Target, an HTH LuxR-type domain-containing protein from Actinomycetes: MRNRLVRVHRELSGSEASELRILAPTLTVREAEVLELAAIGATNLVIAAELGIGSETVKSYLGSAMRKLDASNRTAAVSAARSYGLISNR

Starting antibody Fv, heavy (HC) and light (LC) variable domains: VH: EVQLLESGGGLEQPGGSLRLSCVVSGFTLSDESVNWVRQAPGKGLEWVAIIDGDEGLTYHADSVKGRFTISRDDSKNTLFLQMNNLRAEDTAVYYCTTKKDDDGSTLGSFWGQGTLVTVSS VL: DIVMTQSPLSLPVSPGEPASISCRSTQSLLDDDPNWLDWYLQKPGQSPQLLIYLASNRASGVPDRFSGSGSGTYFTLKISRVEAEDFGVYYCVQTLQEPYTFGQGTKLEIK

Predicted structure:
Amino acid sequence: MRNRLVRVHRELSGSEASELRILAPTLTVREAEVLELAAIGATNLVIAAELGIGSETVKSYLGSAMRKLDASNRTAAVSAARSYGLISNR
Amino acid sequence: EVQLLESGGGLEQPGGSLRLSCVVSGFTLSDESVNWVRQAPGKGLEWVAIIDGDEGLTYHADSVKGRFTISRDDSKNTLFLQMNNLRAEDTAVYYCTTKKDDDGSTLGSFWGQGTLVTVSS
Amino acid sequence: DIVMTQSPLSLPVSPGEPASISCRSTQSLLDDDPNWLDWYLQKPGQSPQLLIYLASNRASGVPDRFSGSGSGTYFTLKISRVEAEDFGVYYCVQTLQEPYTFGQGTKLEIK
């Protein structure tokens, strides 16, 4: 939906239980779904068919997710989303 | 500053062919999806085709599918529309359009001036 | 295909008056949060220009007298006070899925 609660990611700075609150980006339901399918290798065309929307609309959701994750490509976006726990670790 | 410049329009007979070009400056064509949209004289806008910037996938409106082919040459930063088996109803001004700066519009915030295609016997 | 229907097709107004244009779709354009609908203005002799994207967001440089609203299958473009440069033809277009489809256009003209 709207701006969601940003998840805190603990950055363990070596040892001392120093916990950095890392504000994880908030993905919409659709952005997460697009990344889940991209993570298993689906093309935008396949994702579009699965979700019942246009492939350019899929590209828009993917672009939004990549910007939120500060990722330069879909592989990096999938990796970042996994590390934040925003999509499954398949 | 983004500029799109269409060319290649003209008069043709039914069954003939034309190739439209759209030269893009101010951004790299392969970064964005680019569309052709047409407008018959005195009529509304009709989407014709799109080519994807990422995967190079193309989609065409049913009215032109099998007759028109969108393509691009990234080395020349140029979009094309190959128009075969022209019909009178293809008479229109043809615009290329794209977006920049991710304003959310899929069609585009940048439009060329258009090129006129007239199909008559 | 998603059919877009605009109303009215012609809208005479005097400068300084408000204007309201509606757009209906045969299918909901709401997907996730956004409504995948844009508004364009085509002034006489010019190419179309983007006014509103995703139903309610003004494009860069568009004056705040323009506003878009609506959700699902019914959308409205409003001009709070029509100015001389606002006359022309307004189009809605859905971009949820290919083929992208425009409304018929609404001609805003001097009363």
């Amino acid at each position: 939906m709207r701006n969601r609660l940003v998840r805190v990611h603990r950055e363990l700075s070596g040892s001392e239980a120093s916990e950095l609150r890392i504000l994880a980006p908030t993905l919409t339901v659709r952005e997460a779904e697009v990344l889940e399918l991209a993570a298993i290798g689906a093309t935008n065309l396949v994702i579009a068919a699965e979700l019942g929307i246009g492939s350019e609309t899929v590209k828009s959701y993917l672009g939004s997710a990549m910007r939120k994750l500060d990722a330069s490509n879909r592989t990096a976006a999938v990796s970042a989303a996994r590390s934040y726990g925003l999509i499954s670790n398949r | 500053e983004v500029q799109l410049l269409e060319s290649g329009g003209g008069l043709e007979q039914p069954g003939g062919s034309l190739r439209l070009s759209c030269v893009v400056s101010g951004f790299t064509l392969s970064d964005e999806s680019v569309n052709w949209v047409r407008q018959a004289p005195g009529k509304g806008l009709e989407w014709v085709a799109i080519i994807d910037g990422d995967e190079g996938l193309t989609y065409h409106a049913d009215s032109v599918k099998g007759r028109f082919t969108i393509s691009r040459d990234d080395s020349k930063n140029t979009l094309f529309l190959q128009m075969n088996n022209l019909r009178a109803e293809d008479t229109a001004v043809y615009y290329c359009t794209t977006k920049k700066d991710d304003d959310g519009s899929t069609l585009g915030s940048f439009w060329g001036q258009g090129t006129l295609v007239t199909v008559s016997s | 295909d998603i059919v877009m229907t605009q109303s009215p097709l012609s809208l005479p107004v005097s400068p300084g008056e408000p204007a309201s244009i509606s757009c209906r779709s045969t299918q909901s354009l709401l997907d996730d949060d956004p409504n995948w609908l844009d508004w364009y203005l085509q002034k006489p002799g010019q190419s179309p220009q983007l006014l509103i994207y995703l139903a309610s967001n003004r494009a860069s440089g568009v004056p705040d007298r323009f506003s878009g609203s609506g959700s699902g299958t019914y959308f409205t473009l409003k001009i709070s006070r029509v100015e001389a440069e606002d006359f022309g033809v307004y189009y809605c277009v859905q971009t949820l899925q290919e083929p992208y489809t425009f409304g018929q256009g609404t001609k805003l003209e001097i009363k």

The site includes helical residues R30, N44, L45, S55, E56, T57, K59, S60, Y61, R67 and R74, and loop residues T28, T43, I53 and G54. The HC lies over E56 and K59, reaching out to R67 and R74, while the LC covers R30, Y61 and the stretch from I53 to T57.

Binder residues are prefixed HC or LC and numbered sequentially along each chain; all others belong to the target. Each variant is built on and compared with the reference, the best design up to that point. However plausible they look, the structures and binding effects are computed, not measured.

## Variant 1: HC D102→N

The binder bearing HC D102→N is predicted to engage the target about as tightly as the reference does. In CDR-H3, the aspartate packs against R67 and forms a salt bridge with it, whereas the neutral asparagine makes no lasting contact. Elsewhere, HC K99 gains a salt bridge to E56 and HC T106 stops packing on it. The R67 bridge seems dispensable, or its loss is offset. The reference is unchanged.

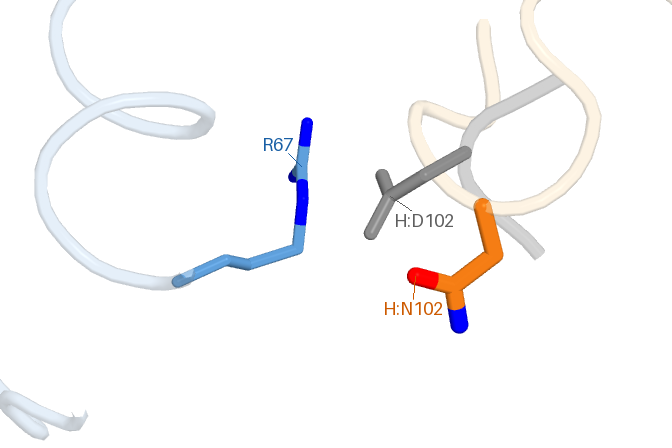
HC D102→N beside target R67, with the old side chain in gray, the new one in orange and target residues in blue. Only one of the repeated predictions is pictured each time, with dashes for its possible hydrogen bonds; the text goes by what most predictions agree on, which may be fewer bonds.

## Variant 2: LC D32→T

With LC D32→T introduced, predicted affinity falls. This CDR-L1 aspartate hydrogen-bonds to T28 and the R30 backbone, and packs against T28, R30 and Y61. The variant cannot be placed on the target with confidence, so its contacts are unknown. A branched, uncharged threonine probably cannot reproduce the carboxylate's hydrogen bonds. The aspartate stays.

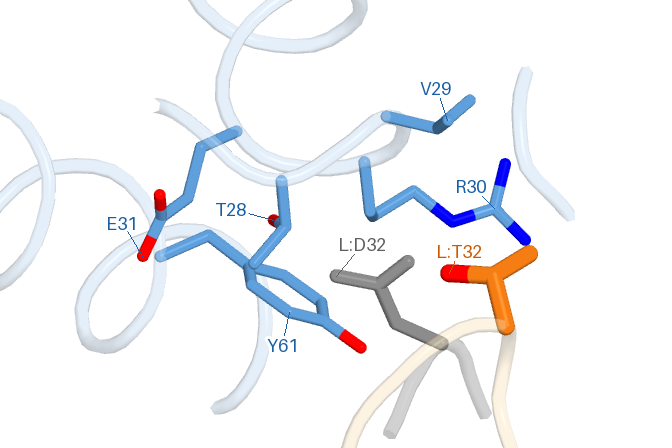
LC D32→T with target T28, V29, R30, E31 and Y61.

## Variant 3: LC W36→S

Following LC W36→S, modelled binding is sharply reduced. The CDR-L1 tryptophan lies against T57, S60 and Y61 and hydrogen-bonds to Y61. No reliable pose emerges with serine, which is presumably too small to cover the surface that the indole ring does. The mutation is dropped.

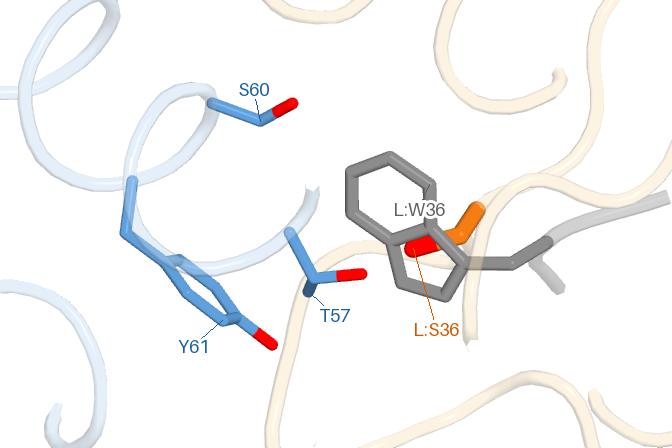
LC W36→S with target T57, S60 and Y61.

## Variant 4: LC D32→E

LC D32→E yields a binder expected to grip the target far less firmly than the reference. Glutamate keeps the charge that aspartate presents to T28 and the R30 backbone, yet the complex has no trustworthy pose. Taken with the threonine result, this suggests that the position needs a carboxylate at just the reach of aspartate, which is retained.

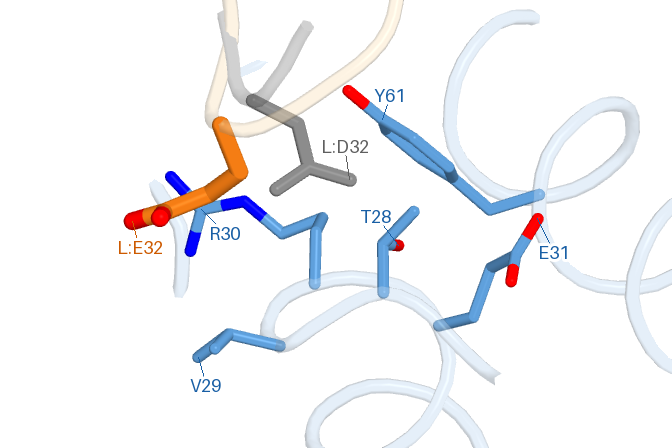
LC D32→E with target T28, V29, R30, E31 and Y61.

## Variant 5: LC L96→Q

With LC L96→Q, computed binding gets much worse. The CDR-L3 leucine packs on I53, while its backbone hydrogen-bonds to T57 and the G54 backbone. The variant's placement is uncertain. Glutamine could in principle make the same backbone bonds, so the likely cost is putting a polar amide against hydrophobic I53. Leucine stays.

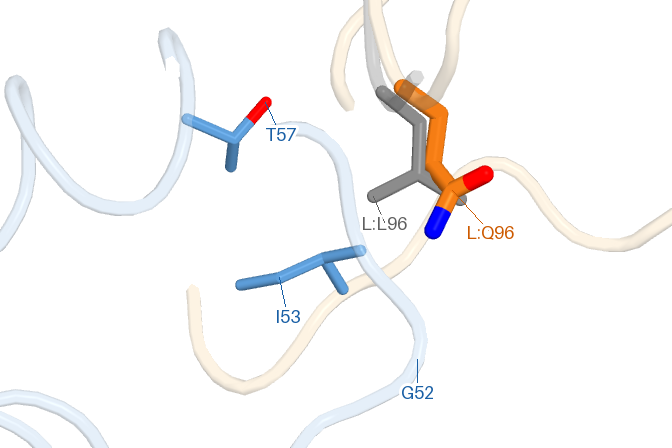
LC L96→Q, laid onto the earlier design's pose, with target G52, I53 and T57.

## Variant 6: HC T106→S

After HC T106→S, the binder is predicted to bind tighter. The CDR-H3 threonine packs on E56, while serine only grazes S60. Elsewhere, the HC D31 backbone gains a hydrogen bond to K59, LC E98 gains one to the E56 backbone, and HC D52 loses its salt bridge to K59. Serine's own contact does not explain the gain, but removing the branch may let the loops settle differently. This variant becomes the reference.

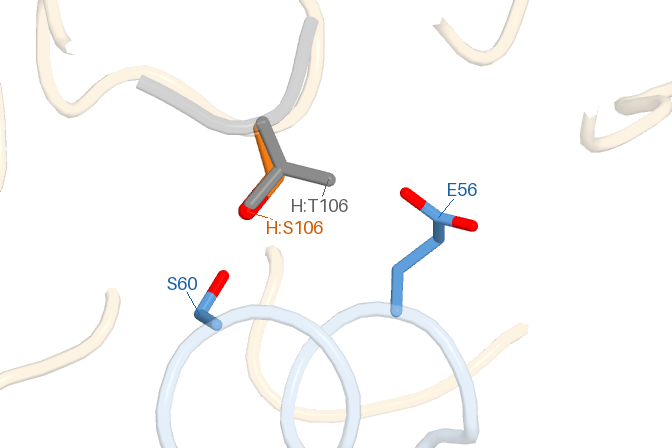
HC T106→S with target E56 and S60.

## Variant 7: HC D102→R

The binder bearing HC D102→R engages the target far less tightly than the reference in the model. The aspartate has no stable contact in this reference, but arginine brings a positive charge close to R67. HC D52 recovers its K59 salt bridge, while HC D31 loses its bond to K59 and HC Y59 its hydrogen bond and packing with S55. Since neutral asparagine is tolerated here, repulsion is a likely cause. The mutation is not kept.

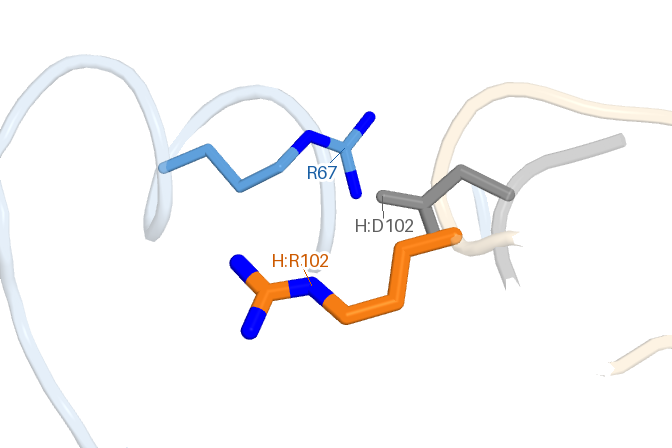
HC D102→R with target R67.

## Variant 8: HC I50→L and LC D33→S

With HC I50→L and LC D33→S introduced together, predicted affinity rises. At HC 50, in CDR-H2, leucine packs on E56 as isoleucine does. At LC 33, in CDR-L1, neither residue makes a persistent contact. HC E55 gains packing on T43, and HC Y59 loses packing on S55. These small shifts give no clear explanation, and this comparison cannot apportion the credit. Both mutations enter the reference.

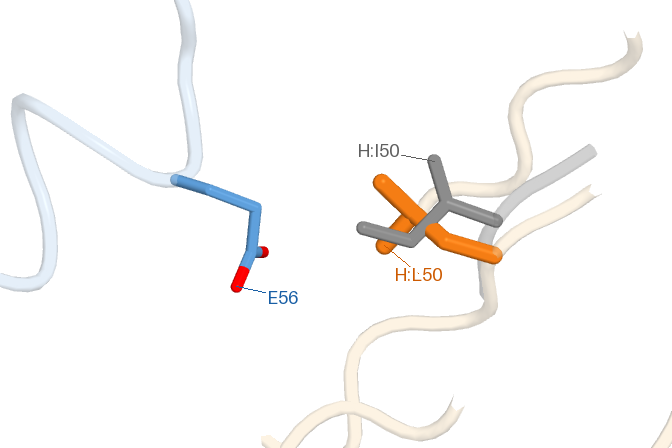
HC I50→L with target E56.

## Variant 9: HC D52→E

Following HC D52→E, computed binding is greatly reduced. In the current reference, this CDR-H2 aspartate forms a salt bridge with K59 despite lying near the like-charged E56. Glutamate remains near E56 but trades the bridge for a hydrogen bond to S55. HC D31 and HC S33 also lose their bonds to K59, and HC E55 its packing on T43. The longer side chain appears to upset the network around K59, and aspartate is kept.

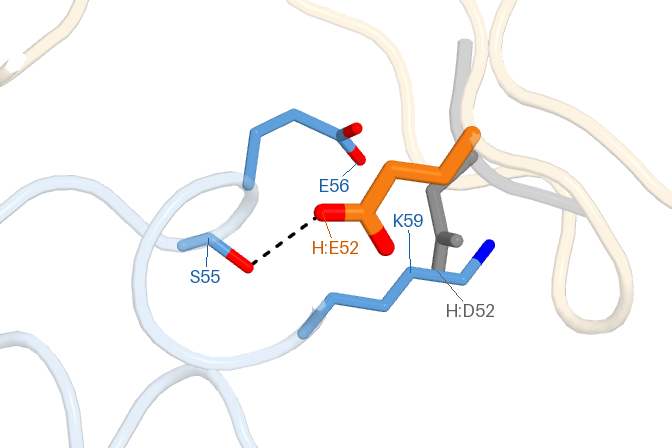
HC D52→E with target S55, E56 and K59.

## Variant 10: HC L50→I and HC E55→G

Combining HC L50→I and HC E55→G yields a binder predicted to grip the target much less firmly. HC 50 still packs on E56. The CDR-H2 glutamate packs on T43 and N44, hydrogen-bonds to the N44 backbone and forms a salt bridge with R74, and glycine replaces none of this. Hydrogen bonds from HC Y59 to S55 and from LC D32 to the R30 backbone also disappear, though LC E98 moves clear of the like-charged E56. Losing the glutamate plausibly matters, but the two mutations are not separated here. Neither is carried forward.

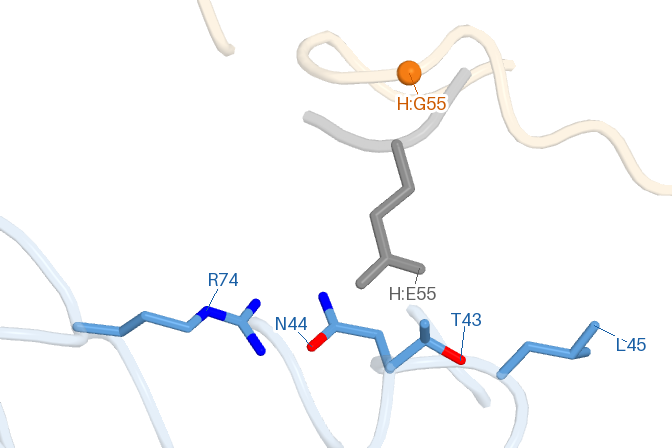
HC E55→G with target T43, N44, L45 and R74.

## Variant 11: HC D54→F

When it comes to HC D54→F, modelled binding gets far worse. In this reference, the CDR-H2 aspartate forms a salt bridge with R74. Phenylalanine packs against R74 instead, and LC E98 loses its packing on G54. An aromatic ring can sit well against arginine, but here it seems a poor substitute for an opposite charge. The reference stands.

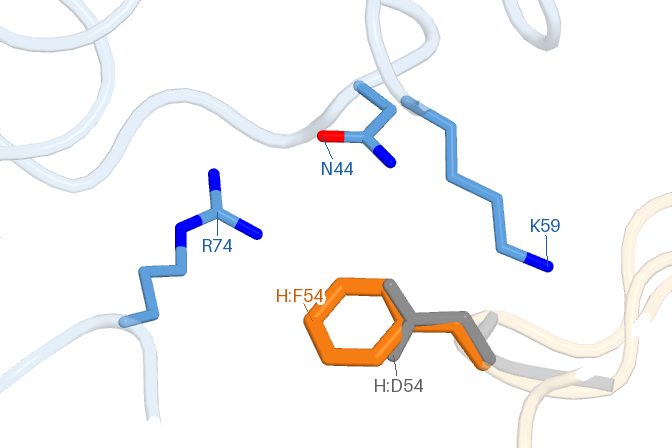
HC D54→F with target N44, K59 and R74.

## Variant 12: HC S106→L

After HC S106→L, the binder is expected to bind tighter. Where serine only brushes S60, leucine packs on E56, and HC D54 gains packing on K59. The original threonine also reaches E56, so that contact alone is not the explanation. Leucine, branching farther from the backbone, may supply the packing without constraining the loop. This variant is the new reference.

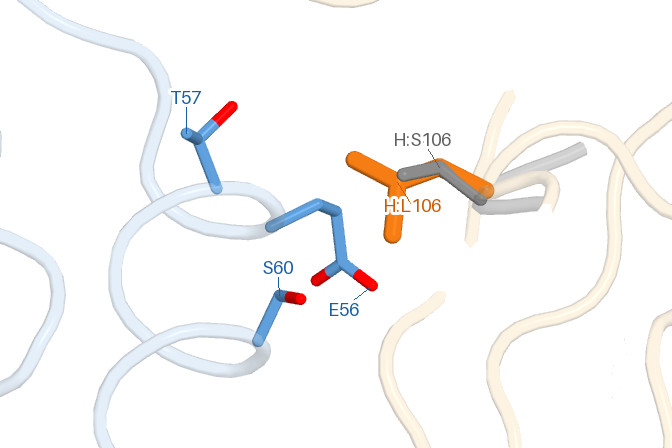
HC S106→L with target E56, T57 and S60.

## Variant 13: LC D31→G

The binder bearing LC D31→G is predicted to engage the target far less tightly than the reference does. This CDR-L1 aspartate forms a salt bridge with R30, packs on Y61 and hydrogen-bonds to it through both side chain and backbone. Glycine retains only a glancing contact with Y61. Across the interface, HC E55 loses its contacts with T43 and N44, while HC D54 gains a salt bridge to K59. The aspartate may help position the whole Fv, and it stays.

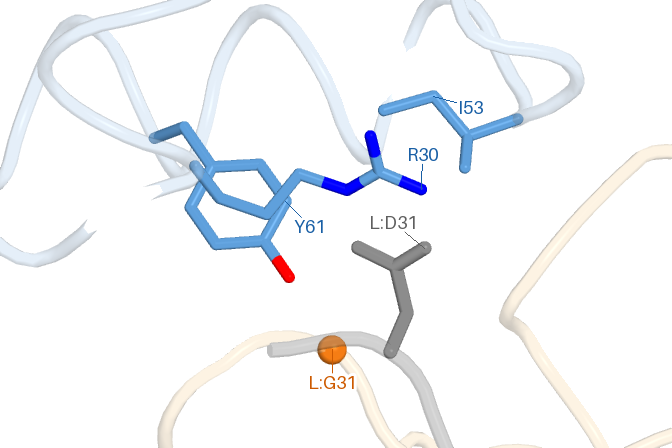
LC D31→G with target R30, I53 and Y61.

## Variant 14: LC W36→S

With LC W36→S introduced into the current reference, predicted affinity falls steeply. As in variant 3, the ring that covers T57, S60 and Y61 is gone and no dependable pose is found. The mutations adopted since then apparently cannot compensate, so tryptophan is retained.

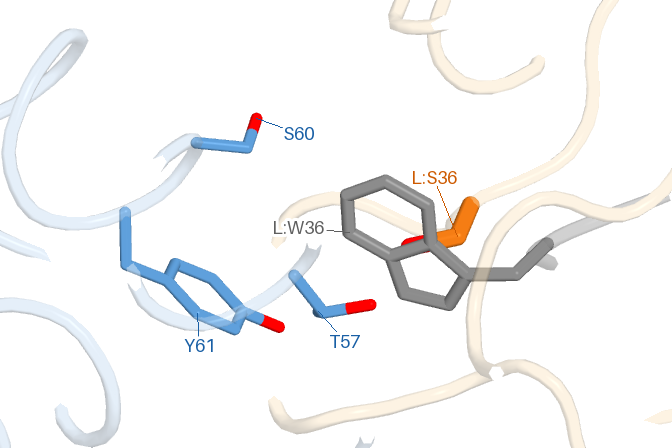
LC W36→S with target T57, S60 and Y61.

## Variant 15: LC D31→F

Following LC D31→F, computed binding is strongly reduced. Phenylalanine packs on R30, L51, I53 and Y61 and keeps the backbone bond to Y61, but gives up the R30 salt bridge and the side-chain hydrogen bond. The LC S33 backbone gains a bond to Y61, and LC Q97 packs on I53. HC D54 trades packing on K59 for a salt bridge, and HC E55 loses its T43 packing and N44 backbone bond. Both glycine and phenylalanine lack the carboxylate, which suggests that extra packing cannot stand in for it. The mutation is dropped.

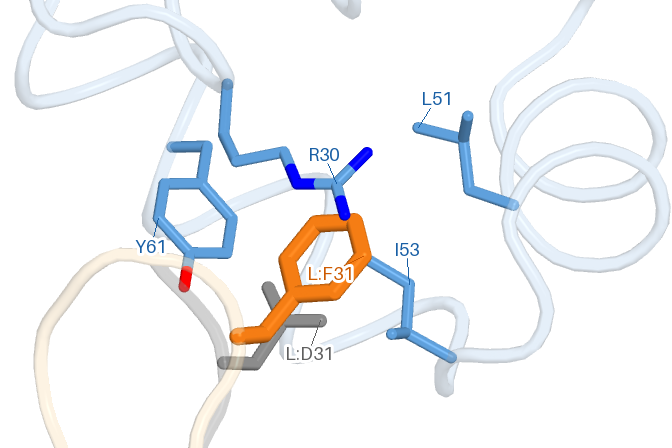
LC D31→F with target R30, L51, I53 and Y61.

## Variant 16: HC L106→P

HC L106→P yields a binder that, in the model, grips the target far less firmly. The packing on E56 gives way to a faint contact with S60. Serine makes a similar contact and still outperforms threonine, so lost packing is unlikely to be the whole cause. Proline's ring may also force an unsuitable shape on CDR-H3. Leucine remains.

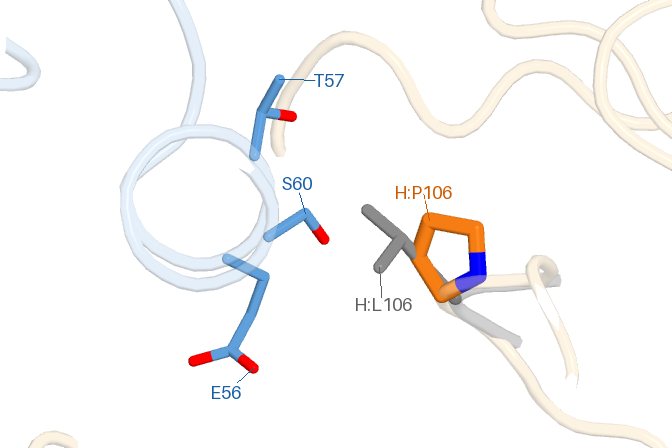
HC L106→P with target E56, T57 and S60.

## Variant 17: HC L50→I

With HC L50→I alone, predicted binding gets worse. Both isomers pack on E56, but with isoleucine HC S33 loses its hydrogen bond to K59, perhaps because branching near the backbone nudges neighbouring residues. This supports a contribution from leucine in variant 8, though the effect of LC D33→S remains unknown. It also suggests that isoleucine accounts for part of the larger loss in variant 10. The reference keeps leucine.

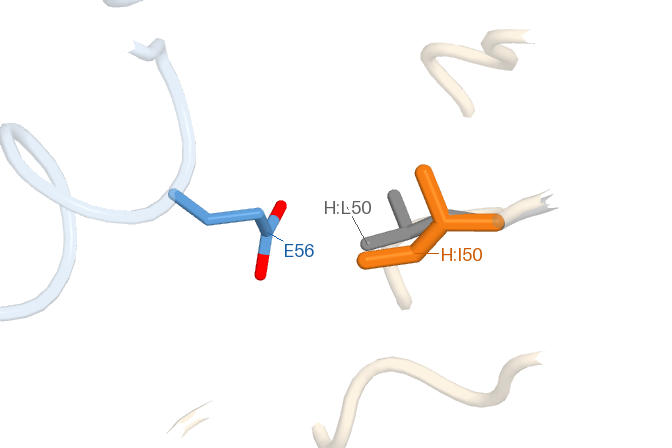
HC L50→I with target E56.

## Variant 18: HC Y59→E

After HC Y59→E, the binder is expected to bind about as before. The CDR-H2 tyrosine hydrogen-bonds to S55, whereas glutamate only skims L45 and S55. That bond seems to contribute little, and the reference is unchanged.

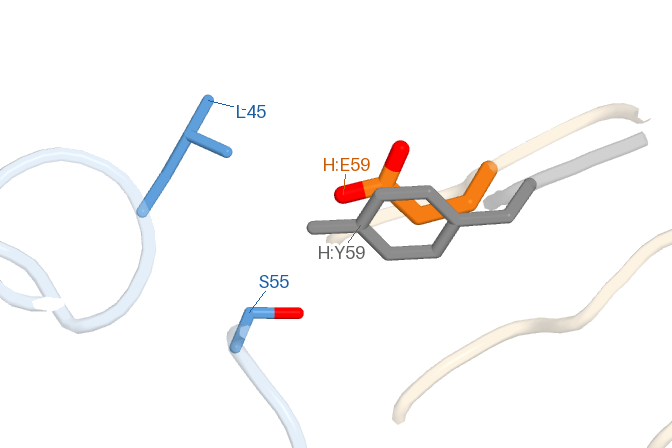
HC Y59→E with target L45 and S55.

## Final design and target preferences

The best design is variant 12, which differs from the start by HC I50→L, HC T106→L and LC D33→S. Its interface is modelled with confidence, and it is predicted to bind far better than the starting Fv.

Final sequence: VH: EVQLLESGGGLEQPGGSLRLSCVVSGFTLSDESVNWVRQAPGKGLEWVALIDGDEGLTYHADSVKGRFTISRDDSKNTLFLQMNNLRAEDTAVYYCTTKKDDDGSLLGSFWGQGTLVTVSS VL: DIVMTQSPLSLPVSPGEPASISCRSTQSLLDDSPNWLDWYLQKPGQSPQLLIYLASNRASGVPDRFSGSGSGTYFTLKISRVEAEDFGVYYCVQTLQEPYTFGQGTKLEIK

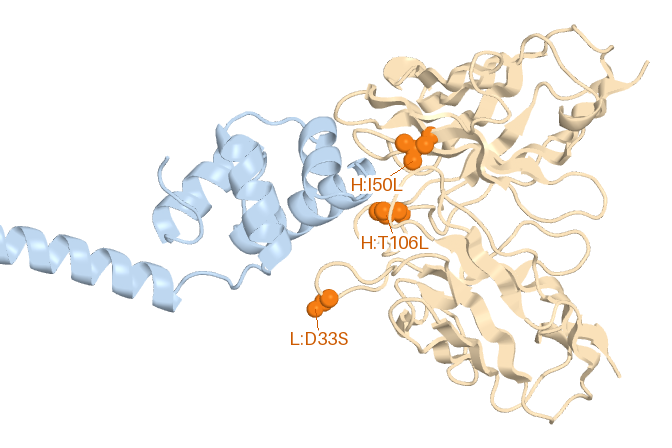
The whole final complex, with the target in pale blue, the binder in pale orange and side chains that differ from the start as orange spheres.

On the LC, the predictions favor aspartate at 31 for R30 and Y61, and aspartate at 32 for T28 and the R30 backbone. They also favor the broad ring of LC W36 over T57, S60 and Y61, and hydrophobic LC L96 against I53.

On the HC, they favor an acidic CDR-H2 facing the target's basic residues, with HC D52 at K59 and HC D54 at R74. HC E55 probably helps at N44 and R74, although it is never changed alone. Leucine is the preferred side chain against E56 at both HC 50 and HC 106. There is more latitude at HC 59, which accepts glutamate, and HC 102, which accepts asparagine.

The predictions argue against lengthening LC D32 or HC D52 to glutamate, trading the salt bridges of LC D31 or HC D54 for aromatic packing, and shrinking LC D31 or LC W36. They also disfavor a polar side chain against I53, proline at HC 106 and a positive charge next to R67.